Scientist: The target is a DUF222 domain-containing protein: MDDSQVWETLGLAQAAYIAATSPAYDQVLTDVADRIQATGSIGKADIGALLFWKRLRADTRWVPRLMTLEEPEVRAVTTNAVKAVTDGSLTVPEAAYAGRGALTPLPGFRTGDALASALLLAAAPERMAVYDRRARAGLMTLGRTLSAAPGRYGRYMALVEELRLLAQRNGHVWSARNVDVALYCLGGPNQLSA

The starting nanobody is: EVQLVESGGGLVQAGESLRLSCAASGSTSGINMVGWYRQPPGKQREGVAAILSTGETDYAESVKGRFAISKANAKNTVYLQMNSLRPEDTAVYYCKVFRGFRDYWGQGTQVTVSS

Modelled complex:
């Protein structure tokens, strides 16, 4: 696909998502983001809220381990992630790489990017985006591939930033979240594909 | 839940300057990005400038070097300084905020640049 075709597809998908989704669906995400902005960290209750928001079917082995950590231990780790993704001296991919890496000490965050990206999105709503298998499928619809090799979230956010800049060149001021909902819509059950 | 009021539009001659203001009220905590858009007569709305909560800014190529976006956090107000105005800058200018993972729009302010 050329850039014009990519932009047209992306714009239609974003519009379709907005038309189909109540703003109330994201209230949990908004409440968590507000608390992170106020505290500079992410607590256990908010991690649980984002697990719910993402509708993840958690493998439960790590959940009890996370819940037995003391709150200050969890917040010390998540503070580093929040600082990384809100650091304006880093590029978006650099911030994403550093923020994702900062979460690895927590039970449940060593591998996989879906819940981790939800935390990072809530920490930096204008800069970060959610990664999941639907977003990856959406990238594939646009002719982009994303391997599972280490550093995946940083590479994902590099692709998201490319698409955000494409929107800007076509006269649209988008956040990374505007891109991720478009990718999510494209990666769904063929809403915009033949 | 976020209310936006644009002001500062008007009629000016080419080469002159205007400063637009976007004042936000209501649920203004957690505003992550503010952007300016414009809709020229008979054309689609287009992005002009944006400022993130980090202070990072972004501009359309057609306005780089002439327009400057800034914010006054104590007033919940974002400004668009428009210098060296041209007749093709004539448009309704809209403020947009990104908050709560949704976009909110103002009602717009008219800018008319005569030759």
């Amino acid at each position: 696909m050329d850039d014009s075709q990519v932009w047209e597809t992306l714009g239609l998908a974003q519009a379709a998502y907005i038309a189909a989704t109540s703003p109330a669906y994201d209230q949990v995400l908004t409440d968590v983001a507000d608390r992170i902005q106020a505290t500079g960290s992410i607590g256990k209750a908010d991690i649980g809220a984002l697990l719910f928001w993402k509708r993840l079917r958690a493998d439960t082995r790590w959940v009890p381990r996370l819940m037995t950590l003391e709150e200050p231990e969890v917040r010390a780790v998540t503070t580093n992630a929040v600082k990384a993704v809100t650091d304006g001296s880093l590029t978006v991919p650099e911030a994403a790489y550093a923020g994702r890496g900062a979460l690895t000490p927590l039970p449940g965050f060593r591998t996989g990017d879906a819940l981790a990206s939800a935390l990072l999105l809530a920490a930096a709503p204008e800069r970060m985006a959610v990664y999941d298998r639907r977003a990856r499928a959406g990238l594939m619809t646009l002719g982009r591939t994303l391997s599972a090799a280490p550093g995946r979230y940083g590479r994902y956010m590099a692709l998201v930033e490319e698409l955000r800049l494409l929107a800007q060149r076509n006269g649209h001021v988008w956040s990374a979240r505007n891109v991720d909902v478009a990718l999510y819509c494209l990666g769904g059950p063929n809403q915009l594909s033949a | 839940e976020v209310q936006l009021v644009e002001s500062g539009g008007g009629l000016v001659q080419a080469g002159e300057s205007l400063r637009l203001s976007c004042a936000a009220s209501g649920s203004t905590s957690g505003i992550n990005m503010v952007g300016w858009y414009r809709q020229p007569p008979g054309k689609q709305r287009e992005g002009v400038a944006a400022i993130l909560s980090t202070g990072e800014t972004d501009y359309a190529e057609s306005v780089k070097g002439r327009f400057a976006i800034s914010k006054a956090n104590a007033k919940n107000t974002v400004y668009l300084q428009m210098n060296s105005l041209r007749p093709e800058d004539t448009a309704v200018y809209y403020c947009k905020v990104f908050r709560g993972f949704r976009d909110y729009w103002g009602q717009g302010t008219q800018v008319t640049v005569s030759s």

Colleague: All structures and binding effects described here are computed predictions, not laboratory measurements.

Scientist: What does F98R/R102K do in the binder's CDR3?

Colleague: Predicted affinity falls sharply. F98 originally rests against the target's P125, S175 and R177, while R102 lies against target I18 and P23 and hydrogen-bonds to the backbone of T21 and S22. The candidate has no reliable placement, and either mutation could be responsible.

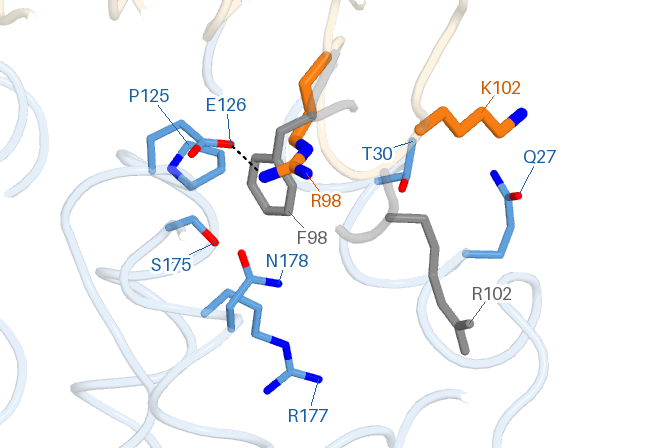
F98R/R102K, with old side chains gray, new ones orange, and target residues including P125, S175 and R177 blue. Here and below, any dashes link polar atoms that lie close in one sampled model; the discussion ignores those that don't recur across predictions.

Scientist: What about D58G/G100N?

Colleague: It comes out far behind the start in the prediction, without a trustworthy binding geometry. In CDR2, glycine removes the carboxylate that forms a salt bridge with target R164 and a hydrogen bond with Q168. In CDR3, asparagine replaces a glycine whose backbone bonds to target T30. The effects cannot be separated here.

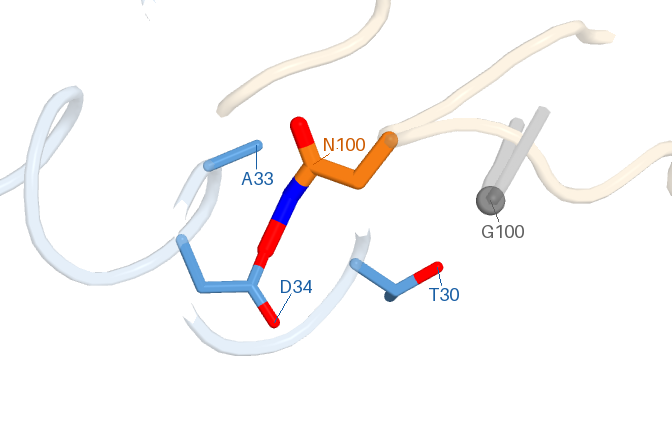
G100N beside target T30, A33 and D34.

Scientist: And T54N/F98K?

Colleague: That is computed to be strongly unfavorable, and the binder's position becomes uncertain. T54 in CDR2 only grazes target T86, E126 and R127. The likelier cause is exchanging the well-packed F98 ring for a positive charge near target R177.

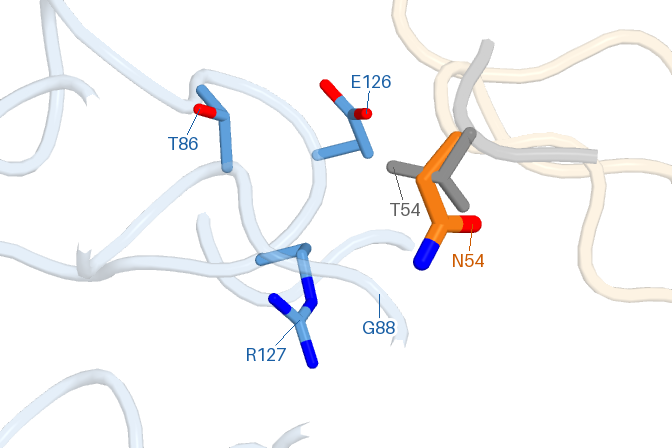
T54N overlaid on the earlier design's pose, near target T86, G88, E126 and R127.

Scientist: How does D58P/G100N fare?

Colleague: Predicted affinity drops steeply, with no dependable complex, so the start stays. Proline, like glycine, cannot pair with target R164, and it also constrains the backbone. Both candidates that replace D58 carry G100N, however, so neither isolates the cause.

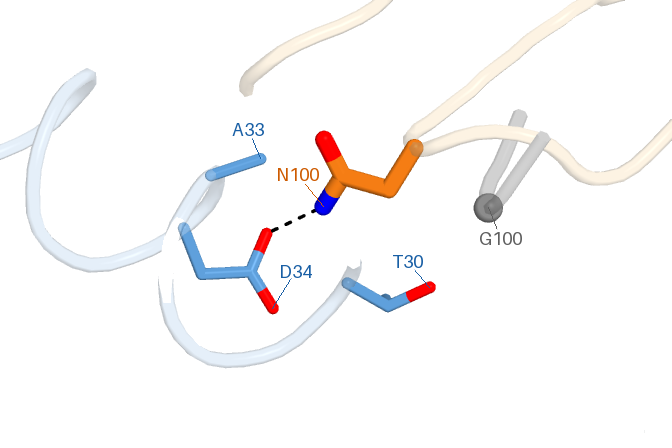
G100N with target T30, A33 and D34.

Scientist: What happens with G30S/L52K?

Colleague: The modelled interface improves, making this the best design so far. In CDR1, G30 offers a backbone hydrogen bond to target Q37, whereas serine, with its added hydroxyl, bonds to both D34 and Q37. In CDR2, lysine keeps leucine's packing against target E126 and may suit that acidic residue, although it also approaches the positive R164. Binder R102 loses its bond to target S22. Both mutations carry forward.

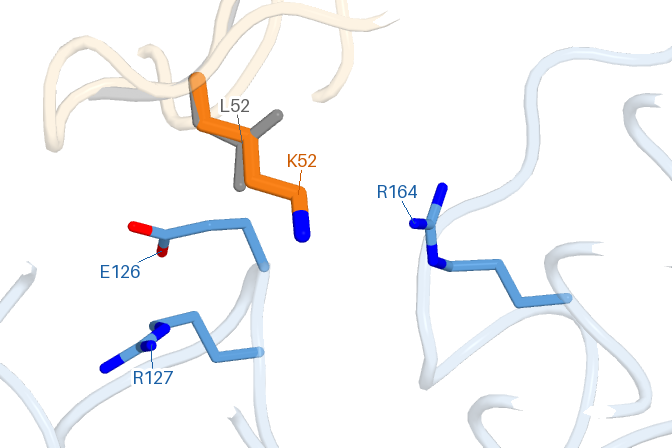
L52K among target E126, R127 and R164.

Scientist: On that design, what does I31K/K52R do?

Colleague: Predicted affinity rises, and both mutations are kept. In CDR1, K31 leans on target Q37, where isoleucine has no consistent partner. R52 still lies against target E126, adds packing with R164 and forms a salt bridge with E161. These gains may outweigh its closeness to the target's positive R127 and R164. Elsewhere, binder M33 gains contact with target E126, while binder S30 loses target D34, and binder N32 loses target P125 and E126.

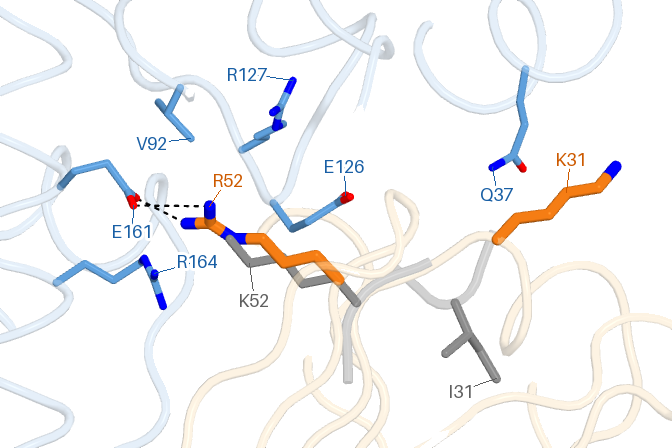
I31K/K52R with target Q37, E126, R127, E161 and R164.

Scientist: What about M33E/F98R?

Colleague: The modelled interface deteriorates badly, leaving no credible arrangement. In the best design so far, M33 in CDR1 touches target E126 and S175, and F98 also meets S175. Glutamate would put a negative charge beside target E126, and arginine removes the aromatic ring. Either could disrupt this patch.

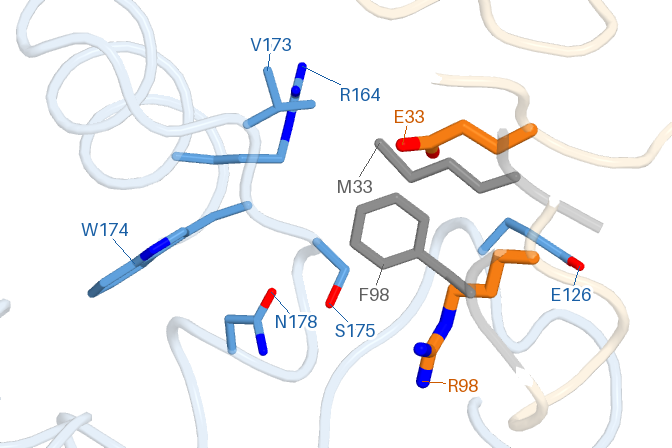
M33E/F98R near target E126, V173, W174 and S175.

Scientist: And T54D/F98L?

Colleague: It comes out far behind in the prediction and cannot be placed reliably. T54 now sits against target G88 and R127. Aspartate might seem suited to that arginine, and leucine keeps position 98 hydrophobic. Perhaps the flat ring of F98 matters beyond its hydrophobicity, though T54D could also be the cause.

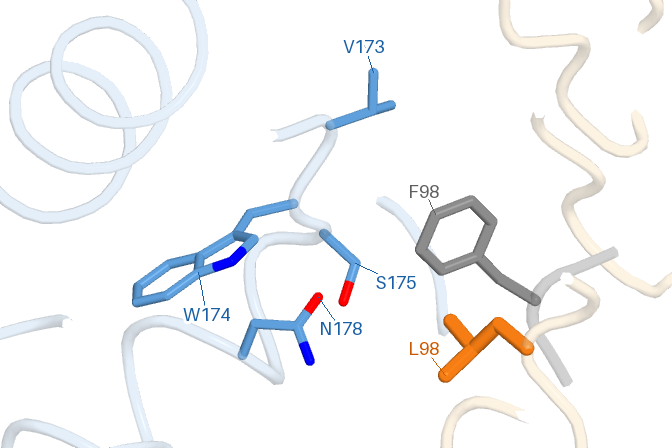
F98L beside target V173, W174, S175 and N178.

Scientist: How does E56Y/R99T compare?

Colleague: Predicted affinity falls a long way, with no clear docking position. Tyrosine removes the salt bridge between E56 in CDR2 and target R127. R99 in CDR3 has no lasting target contact at this stage, so any effect of threonine may be indirect, perhaps through loop shape.

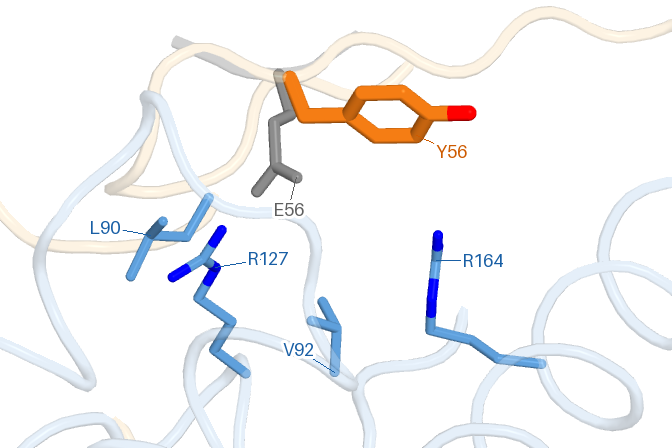
E56Y overlaid on the earlier design's pose, with target L90, V92, R127 and R164.

Scientist: What does R52H/S53R do within CDR2?

Colleague: It is computed to be highly unfavorable, and no convincing complex emerges. Histidine is shorter than arginine and mostly neutral, so it probably cannot keep the salt bridge to target E161. S53 hydrogen-bonds to target E126 through both backbone and side chain, a close fit that a bulky replacement may spoil.

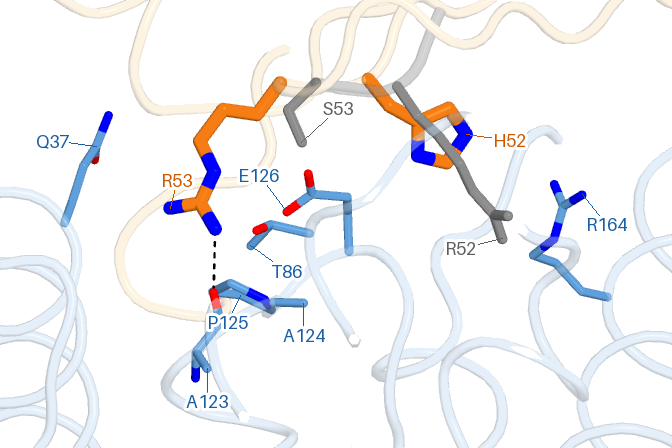
R52H/S53R with target residues including P125, E126 and R164.

Scientist: And K31F/K96G?

Colleague: The modelled interface deteriorates greatly. F31 loses lysine's contact with target Q37. K96 in CDR3 only brushes target V173, and glycine makes no stable contact. Binder N32 regains target E126, but binder M33 loses it, and framework Y37 loses its hydrogen bond to the target's V173 backbone. K96 may therefore help position its neighbors, although this pair does not prove it.

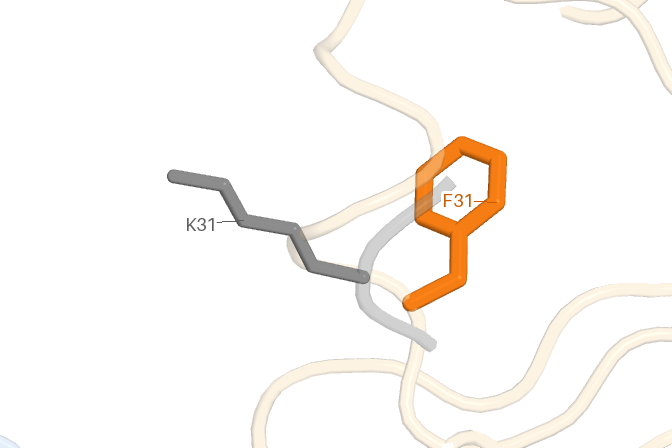
K31F with the old binder overlaid on the new pose and no target residue close enough to draw.

Scientist: What about T28I/G100N?

Colleague: Predicted affinity rises sharply, and this becomes the best design so far. Position 28 in CDR1 has no persistent contact before or after. G100 by now has none either, whereas N100 settles against target T30. CDR2 contacts also shift: R52 gains a salt bridge with target E126 and a hydrogen bond to the W174 backbone, and S53 adds packing against that glutamate. R52 is no longer near the like charge of target R127, although it gives up target E161, and binder E56 loses its salt bridge.

Neither mutation can take sole credit. Still, N100 is tolerated here, which points toward replacing D58 as the earlier problem, albeit in a different background.

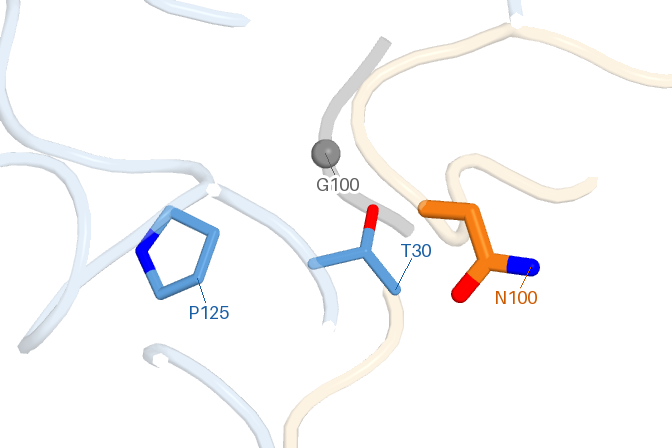
G100N next to target T30 and P125.

Scientist: From there, how does R52I/D58Q fare?

Colleague: It comes out far behind in the prediction, with its placement unresolved. Isoleucine cannot reproduce the salt bridge from R52 to target E126, or its hydrogen bonds to target Q168 and the W174 backbone. D58 now only skims Q168, so the contacts implicate position 52, though the aspartate's charge may still matter.

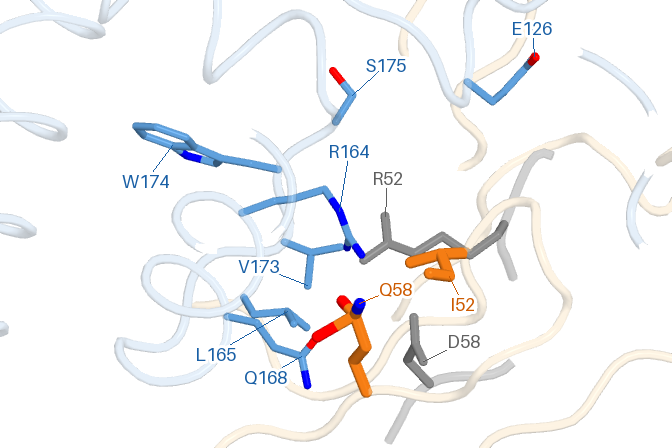
R52I/D58Q amid target E126, R164, Q168 and W174.

Scientist: What happens with S53I/R102S?

Colleague: Predicted affinity falls heavily, and the binding geometry is unreliable. Isoleucine lacks the hydroxyl that bonds to target E126. Serine at 102 is probably too short to lie along target I18 and P23 and reach the T21 backbone as arginine does.

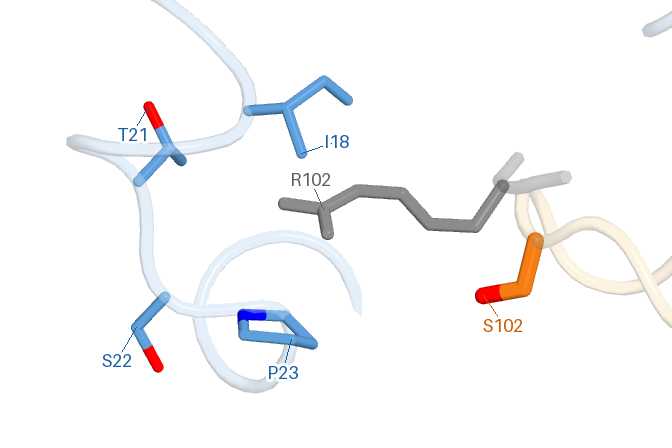
R102S beside target I18, T21, S22 and P23.

Scientist: And R52E/F101M?

Colleague: That pair is computed to be very unfavorable, with no well-defined complex. Glutamate at 52 would turn attraction to target E126 into repulsion. F101 in CDR3 nestles among target L29, T30, A33, L121, P125 and R177, a largely hydrophobic site that flexible methionine may fill less well than a rigid ring.

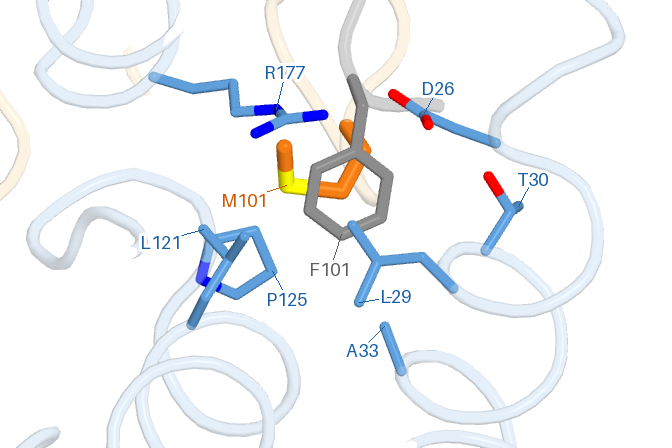
F101M surrounded by target L29, T30, A33, L121, P125 and R177.

Scientist: Which design is best overall?

Colleague: The one carrying T28I/G30S/I31K/L52R/G100N, which comes out far ahead of the start in the prediction and has a confidently modelled interface: EVQLVESGGGLVQAGESLRLSCAASGSISSKNMVGWYRQPPGKQREGVAAIRSTGETDYAESVKGRFAISKANAKNTVYLQMNSLRPEDTAVYYCKVFRNFRDYWGQGTQVTVSS

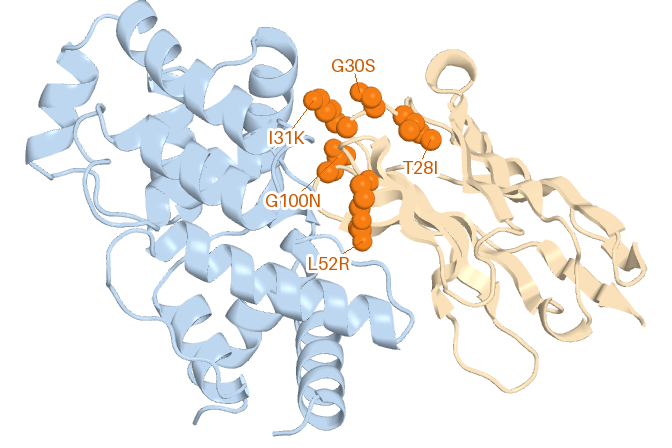
The final complex, with the target pale blue, the binder pale orange, and side chains that differ from the start as orange spheres.

Scientist: So what does this target want from a binder?

Colleague: The predictions favor aromatic rings in CDR3: F101 in the site around target L29, A33 and L121, and F98 against target P125 and S175, with uncharged M33 from CDR1 sharing that patch. They also favor a long R102 reaching target I18 and P23, and accommodate N100 at target T30. In CDR2, they favor a positive R52 and a small, hydrogen-bonding S53, both engaging target E126. Binder Y37, G47 and K96 bond to the target's loop backbone at G171 and V173.

Because the mutations come in pairs, each individual preference is an inference. With that caution, the predictions argue against charged or aliphatic replacements for F98, acids near target E126, bulk at position 53, shortening K96 or R102, and replacing D58 or F101.